The target was the SHSP domain-containing protein from Sistotremastrum.

Target sequence: MSSQPQPTALAHIRSTRQPSHMNRIDLSVNATPTQHVLLAPLGPGFTIESITISAKRGNILAIVAERFDMEADCHYEWQVQFDRDADMGQIHANLDRGMLTVSVRRIPDPTRRP

Starting minibinder sequence: MRRKRKLLKASVAAEPREEDGKPIYTLYIEEPFEEDDEIIMPPNFSENVTLEEMKRILRRLGEKYPEAREEFEELLREQ

Predicted starting complex, target first:
Amino acid sequence: MSSQPQPTALAHIRSTRQPSHMNRIDLSVNATPTQHVLLAPLGPGFTIESITISAKRGNILAIVAERFDMEADCHYEWQVQFDRDADMGQIHANLDRGMLTVSVRRIPDPTRRP
Amino acid sequence: MRRKRKLLKASVAAEPREEDGKPIYTLYIEEPFEEDDEIIMPPNFSENVTLEEMKRILRRLGEKYPEAREEFEELLREQ
């Protein structure tokens, strides 16, 4: 049922592959005036080499991650579609103690210039 | 008009930092890629790591990208 209007979200997160409920990782996206900021609380068991982040057509950020501390149920995939003001050529990602932070610069809206 | 982006060789850089009195590094990694209709560009990706973690990561990356292994080894000697 889609009669409910969706909030005007600056990003839409789709988990395209994720382990069972007990190993789920929920992502969030928030915005500042200059950046969209994605947070992924991956926890231990991930390294930069086991995480692939790609900018795709349509303002889509694809994230593929595998845990190194499990033999099964260890593969995660997300696609995050950002609003039209996302500059997909200005993405910075950092992994720190299990927290993945991805920042995407926002393009100023040209129609708002005086 | 537009040129498709291409990066043929893996590259890394390490930036020393202090955090809570511990020496750590911010390790920046760029992996080879070629722009196509779906993939525009990988982001700048970094990880905050200890020296031992950096050694493990760069060793694994050198196995994946043998053509860049010498550069990774040189980076470690500079630390």

Every structure and binding outcome here was predicted by computation, and none was measured.

The first candidate carried F33V and N44K, which together improved predicted affinity for the target. Binder position 44, in strand 4, kept its backbone hydrogen bonds with target I91 and A93, while the longer lysine also lay against target H92. Position 33, in binder strand 2, had no lasting target contact before or after. The added packing was a plausible source of the gain, though the substitutions were not separated. Both entered the baseline, the best design so far.

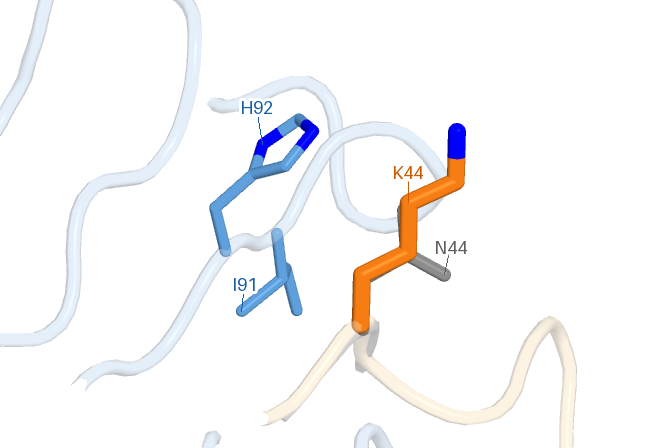
Binder N44K beside target I91 and H92, with the old side chain in gray, the new one in orange and target residues in blue. In every panel, a dashed line is a polar contact in that particular model; the text goes by what most predictions agree on, which may be fewer bonds.

For the K9Y and K44N variant, predicted affinity fell relative to the baseline. Restoring asparagine at binder position 44 preserved the backbone pairing but gave up the contact with target H92. This supported a role for the lysine, although K9Y, off the interface in strand 1, could also have contributed. Neither was kept.

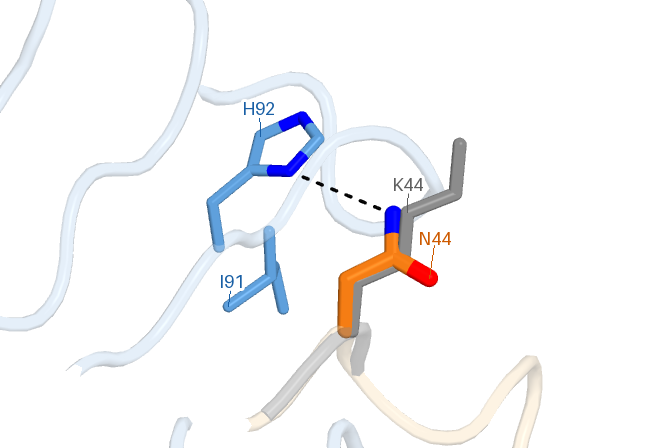
Binder K44N beside target I91 and H92.

The outcome of R17S, F45R, E47V and E53W was a large loss in predicted engagement, with no reliable placement of the binder. In strand 4, binder F45 had rested among target I48, I51, I53, A93 and L100, and binder E47 had hydrogen bonded to the backbone of target I48. Binder R17 and E53 had formed salt bridges with target D96 and R97, respectively. Putting a charged arginine into the hydrophobic site was probably costly, but any of the four could have shared the blame.

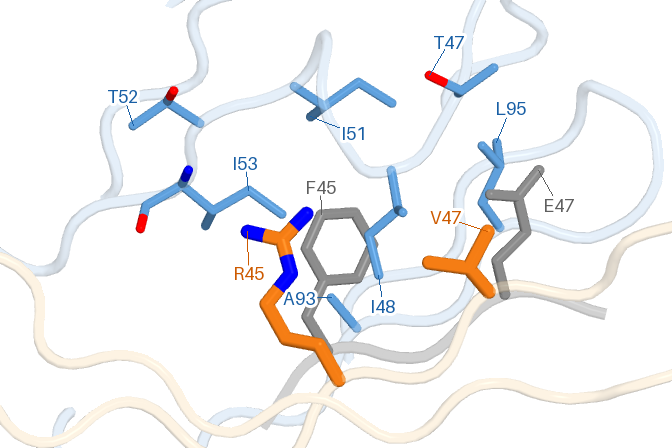
Binder F45R and E47V laid onto the earlier design's pose, near target I48, I51, I53, A93 and L95.

Combining P32E, I40T, M54L and R60L improved predicted affinity. In binder strand 3, I40 had only grazed the target, whereas T40 settled against target A55. In the binder helix, L60 lay against target E49 as the arginine had, so that contact did not require a positive charge. Binder positions 32 and 54 stayed off the interface. Elsewhere, binder R5 gained a hydrogen bond to target T52, binder I57 met target T47, and binder K64 bonded to the backbone of target E49. These gains suggested a broader adjustment of fit, and all four substitutions were carried forward.

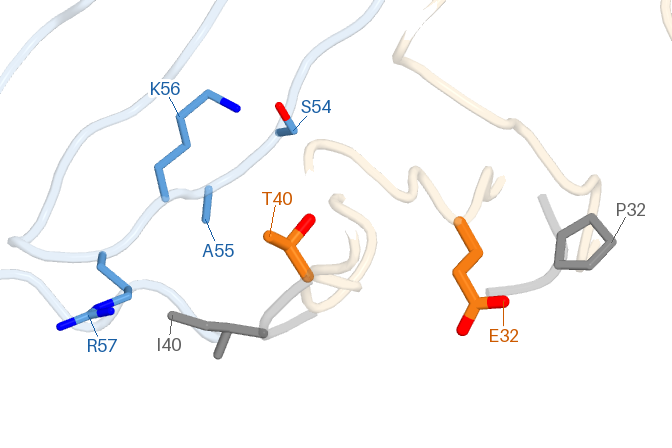
Binder I40T and P32E with target S54, A55, K56 and R57.

For the I29V, E47A, N48A and L61M variant, modelled affinity fell far below the baseline. The alanines kept some packing but could not make the side-chain hydrogen bonds from binder E47 to the target I48 backbone and from binder N48 to target N94. The shorter binder V29 no longer reached target I48, and binder M61 lost touch with target E49. New packing by binder F45 and I57 apparently did not make up for these losses.

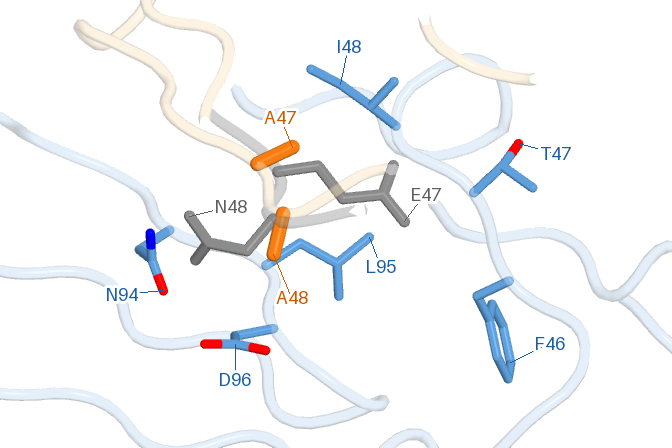
Binder E47A and N48A near target T47, I48, N94, L95 and D96.

The result of E31H alone was a large loss in computed engagement. Binder E31, in strand 2, had only brushed target I51, and the histidine made no lasting contact. Binder E19 now sat near target D96, pairing two negative charges. That repulsion may have mattered, but the contacts did not explain so large an effect.

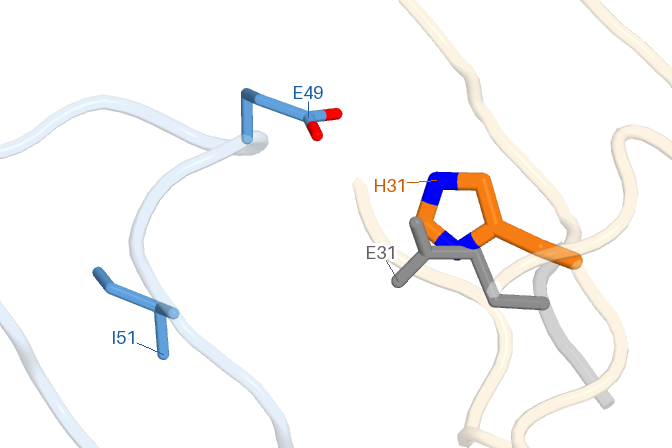
Binder E31H near target E49 and I51.

The substitution S46R greatly weakened predicted affinity and left the binding arrangement uncertain. Binder S46 had sat within strand 4, pairing its backbone with target A93 and L95 and making further hydrogen bonds to target N94 and the A93 backbone. Serine's small hydroxyl can bond very close to the main chain. Arginine probably could neither reproduce that geometry nor fit beside the paired strands.

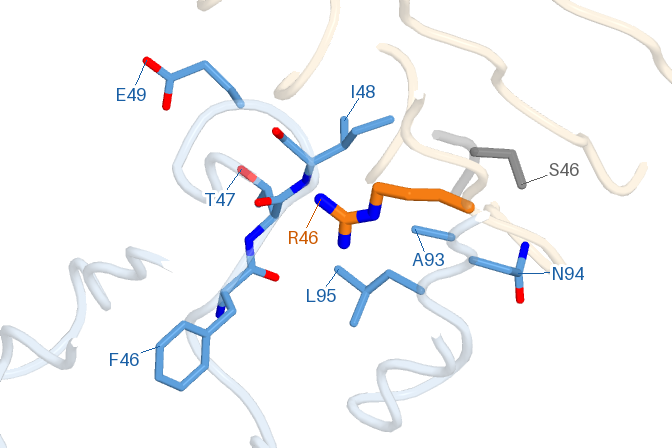
Binder S46R laid onto the earlier design's pose, near target I48, A93, N94 and L95.

For the A68K variant, predicted affinity rose above the baseline. Position 68 lay in a binder loop, and neither residue made a lasting contact with the target. Lysine generally suits an exposed loop and adds positive charge, but the contacts offered no explanation for the gain. A68K joined the baseline.

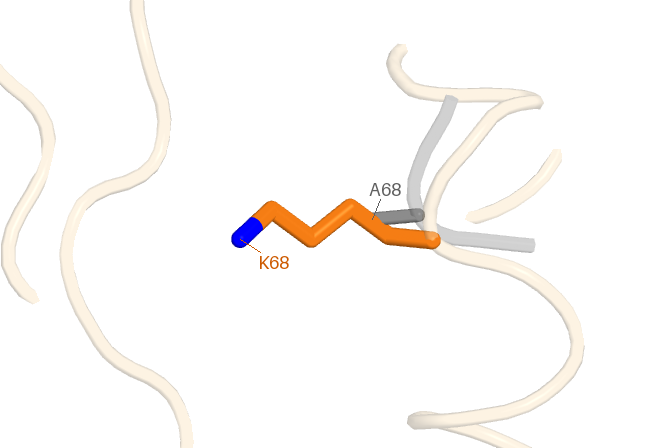
Binder A68K, with no target residue close enough to be drawn.

The outcome of R17S and P43T was a loss in predicted engagement. Binder P43, in the loop before strand 4, had nestled against target I53 and I91. Threonine kept the I91 contact but exchanged packing on I53 for a hydrogen bond to its backbone. Binder S17 could not keep the salt bridge to target D96, and the one between binder E19 and target R97 also disappeared. Either the lost charge pairs or the loss of proline's rigid, nonpolar ring could have been responsible.

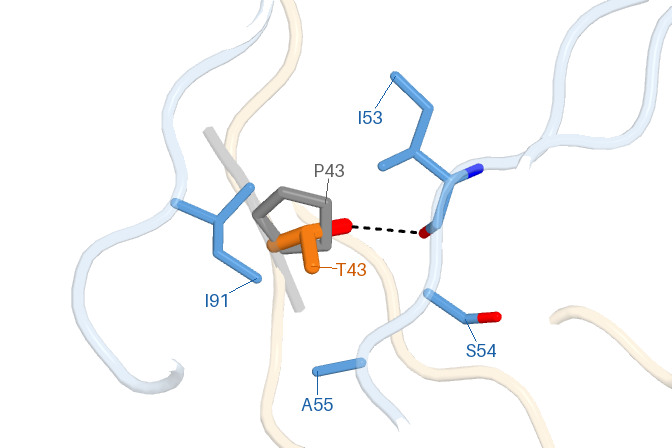
Binder P43T with target I53, S54, A55 and I91.

Together, L27D and P43V sharply weakened predicted affinity, and no dependable complex emerged. Binder L27, in strand 2, had made only glancing contact with target I48, so aspartate may have disturbed the binder's own packing or put a charge too near that nonpolar residue. Valine removed the proline that had fitted against target I53 and I91. Proline was again replaced in a losing candidate, though again not on its own.

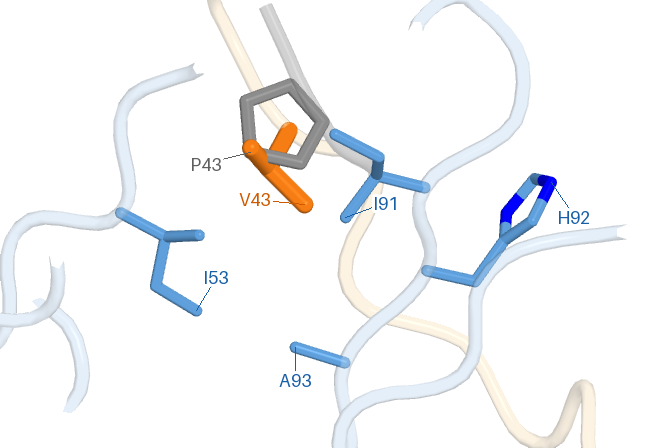
Binder P43V with target I53, I91, H92 and A93.

For the E47R, R56K, L61A and K64R variant, computed affinity dropped far below the baseline, and the binder could not be placed with confidence. Binder E47 had fitted against target T47, I48 and L95 while bonding to the I48 backbone. A carboxylate can accept a hydrogen bond from a backbone amide, which arginine's side chain cannot. In the helix, binder L61 and K64 had both leaned on target E49, while binder R56 had only skimmed target T47. Two neighboring contact sites were thus probably disturbed at once.

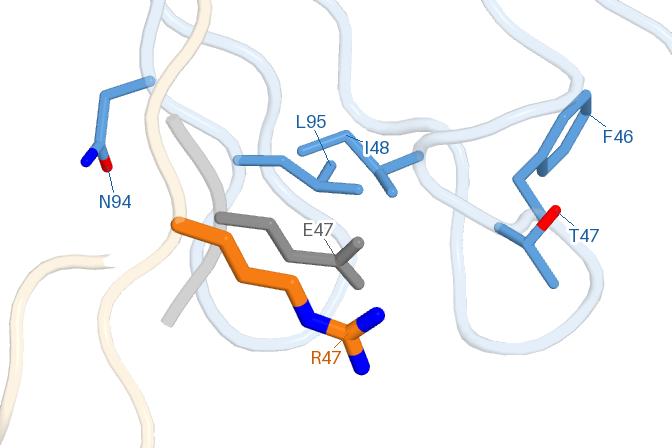
Binder E47R among target F46, T47, I48, N94 and L95.

The effect of K64A on predicted engagement was a loss. Alanine still touched target E49 but lacked the amino group with which binder K64 had bonded to that residue's backbone. Binder L60 also lost its contact with target E49. Although binder R5 picked up a bond to the same backbone, the result suggested that a long hydrogen bond donor was useful at position 64.

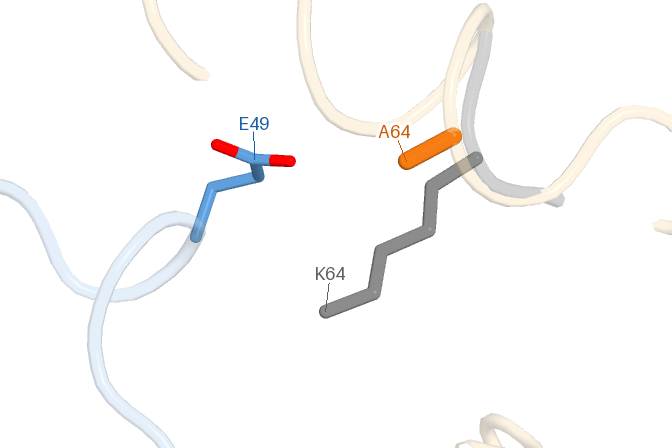
Binder K64A beside target E49.

Pairing I57L with G62A in the binder helix weakened predicted affinity. Binder L57 kept the contact with target T47 and added target I48, binder K64 gained a salt bridge with target E49, and binder R5 bonded to the E49 backbone. Binder position 62 stayed off the interface. The contacts did not explain the decline, a reminder that additional contacts need not make a better design.

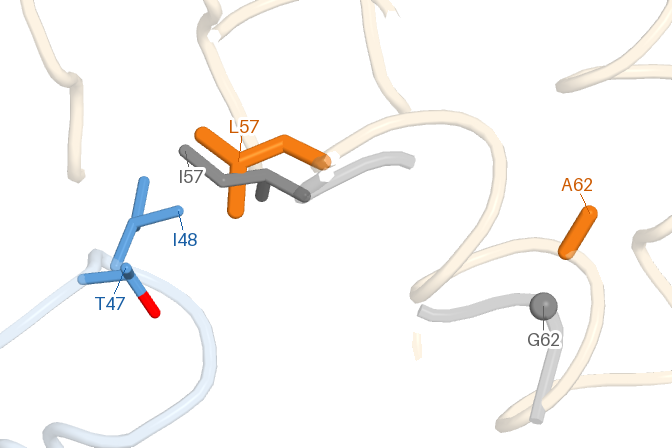
Binder I57L and G62A with target T47 and I48.

For the R3W, V33S, M41Y and E47F variant, predicted affinity fell steeply, with no trustworthy binding arrangement. Binder R3, V33 and M41 had been at the fringe of the interface, whereas binder E47 had been central to it. Phenylalanine offered packing surface but no side-chain hydrogen bond to the target I48 backbone. That made E47F the likeliest cause, though an unproven one.

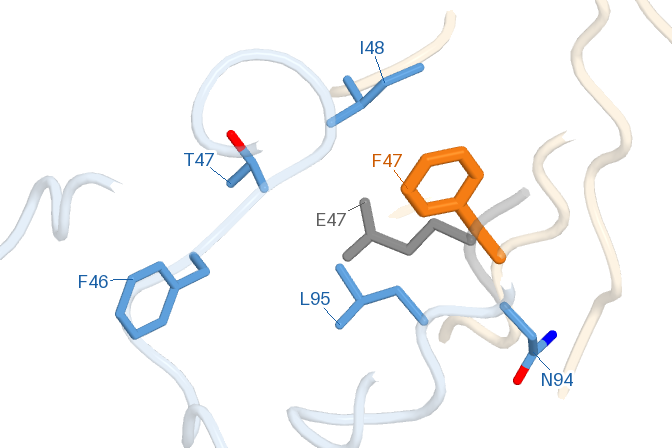
Binder E47F among target F46, T47, I48, N94 and L95.

The outcome of G62A by itself was a loss in modelled engagement. Neither residue at this binder helix position made a lasting target contact, so the interface gave no explanation. Alanine usually favors a helix, but its methyl group may have crowded the binder's own fold. G62A could therefore have accounted for the earlier decline alongside I57L, leaving the leucine's own effect unknown.

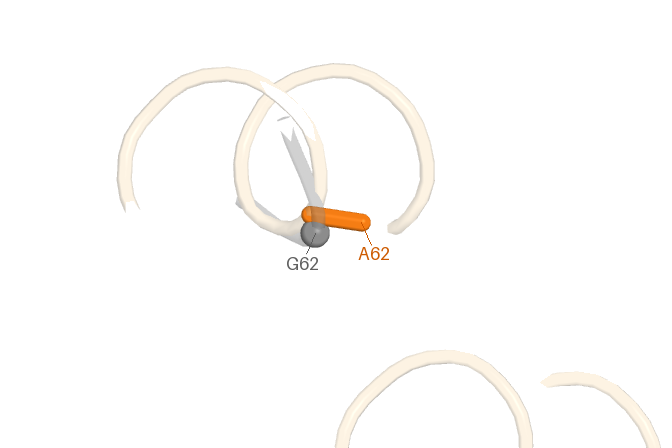
Binder G62A, with no target residue near enough to be shown.

The set M41L, K44T, S46V and L61R greatly weakened predicted affinity and left the binder's position unresolved. Valine lacked the hydroxyl of binder S46, which had bonded to target A93 and N94, and threonine lacked the reach of binder K44, which had met target H92. Binder L61 had rested on target E49, while binder M41 had scarcely reached target G89. The result agreed with a need for serine at position 46 without isolating it.

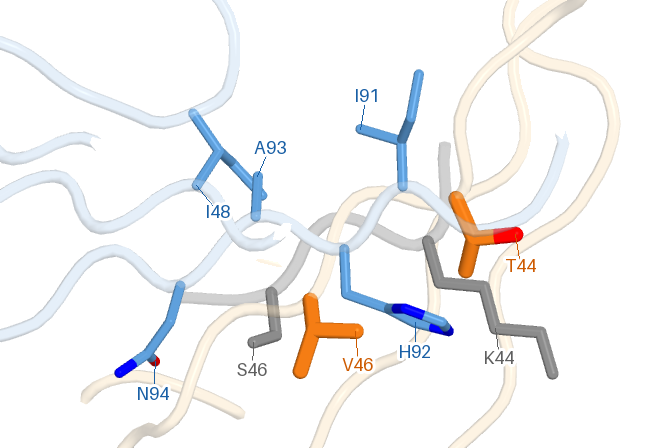
Binder S46V and K44T near target I48, I91, H92, A93 and N94.

For the E19D, L27I, E38D and L61D variant, expected affinity fell far below the baseline. Binder E19 and E38 had formed salt bridges with target R97 and R57, respectively, and both bridges vanished with the shorter aspartates. Keeping the charge was apparently not enough without the reach. Binder D61 lost contact with target E49, possibly through repulsion, and binder I27 lost a faint contact with target I48. The bond from binder K64 to the target E49 backbone also went, and new contacts elsewhere did not compensate.

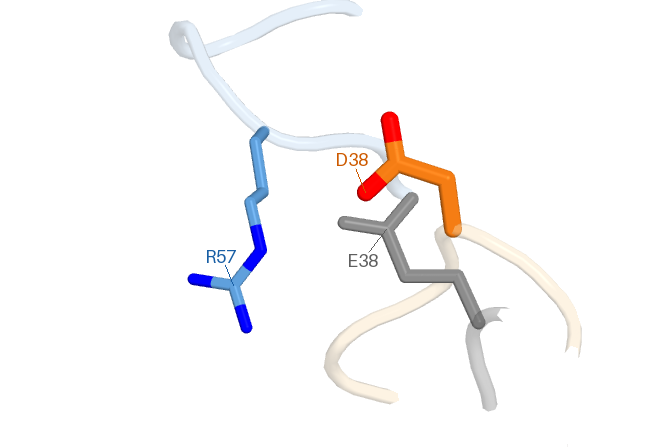
Binder E38D beside target R57.

The result of E47N for predicted engagement was a loss. Asparagine still lay against target I48 and L95, but it gave up target T47 and bonded to the backbone of L95 instead of I48. This single substitution showed that binder position 47 mattered in its own right. Glutamate's length and charge probably suited the target loop better than a shorter, neutral amide.

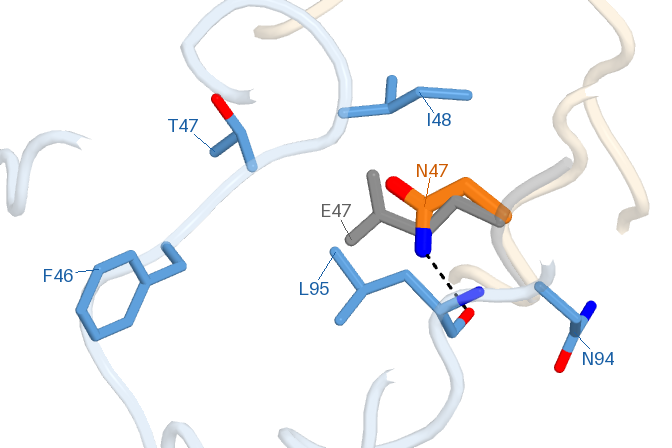
Binder E47N among target F46, T47, I48, N94 and L95.

Combining V33A, E35G, E47R and L60K severely weakened predicted affinity, and no convincing complex formed in the prediction. Binder V33 and E35 had only grazed target T52 and K56, respectively, and binder L60 had lain against target E49. Arginine again replaced the binder glutamate that had bonded to the target I48 backbone. That charge reversal was a likely contributor, though glycine may also have loosened binder strand 2.

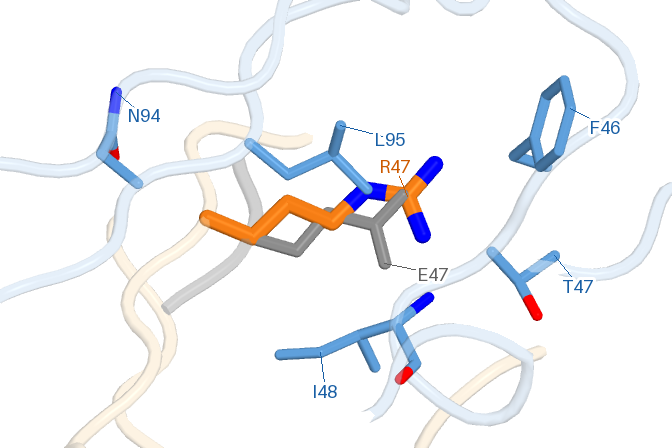
Binder E47R with target F46, T47, I48, N94 and L95.

The best design overall was the baseline reached with A68K, carrying P32E, F33V, I40T, N44K, M54L, R60L and A68K. Its predicted binding was far better than that of the starting design, and its interface was modelled with confidence.

Final sequence: MRRKRKLLKASVAAEPREEDGKPIYTLYIEEEVEEDDEITMPPKFSENVTLEELKRILRLLGEKYPEKREEFEELLREQ

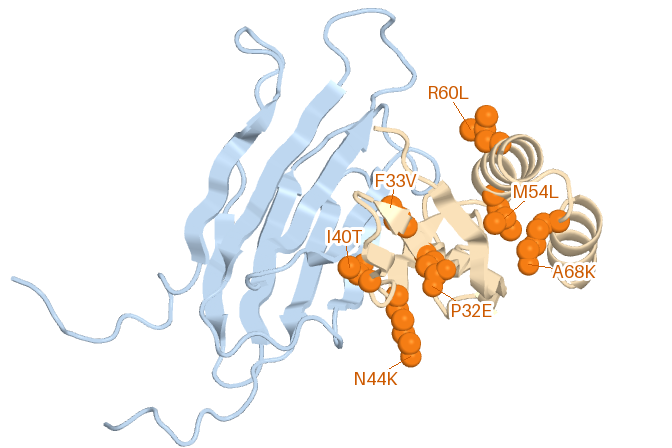
The whole final complex, with the target in pale blue, the binder in pale orange and side chains that differ from the start as orange spheres.

The predictions favored a binder whose strand 4, positions 44 to 48, paired backbone to backbone with target I91, A93 and L95. Along that binder strand they favored a long lysine at 44 against target H92, an aromatic F45 in the hydrophobic patch around target I48, I51 and I53, a small hydroxyl at 46, and a glutamate at 47 reaching the target I48 backbone. Single substitutions supported binder S46 and E47 directly, while the case for P43, K44, F45 and N48 rested on contacts and combined changes.

Around this core, the favored design set binder I29 against target I48, binder T40 against target A55 and binder I57 against target T47. Its helix met target E49 with leucines at 60 and 61 and a hydrogen bonding lysine at 64. Long charged side chains at binder R17, E19 and E38 paired with target D96, R97 and R57, respectively.

The predictions argued against bulk at binder position 46 and against replacing E47. Less directly, they disfavored charge at binder positions 27, 45 and 61, removal of P43, and shortening of the glutamates in salt bridges. They also favored keeping binder E31 and G62 and placing lysine at 68, so positions with little or no target contact could not be assumed free to change.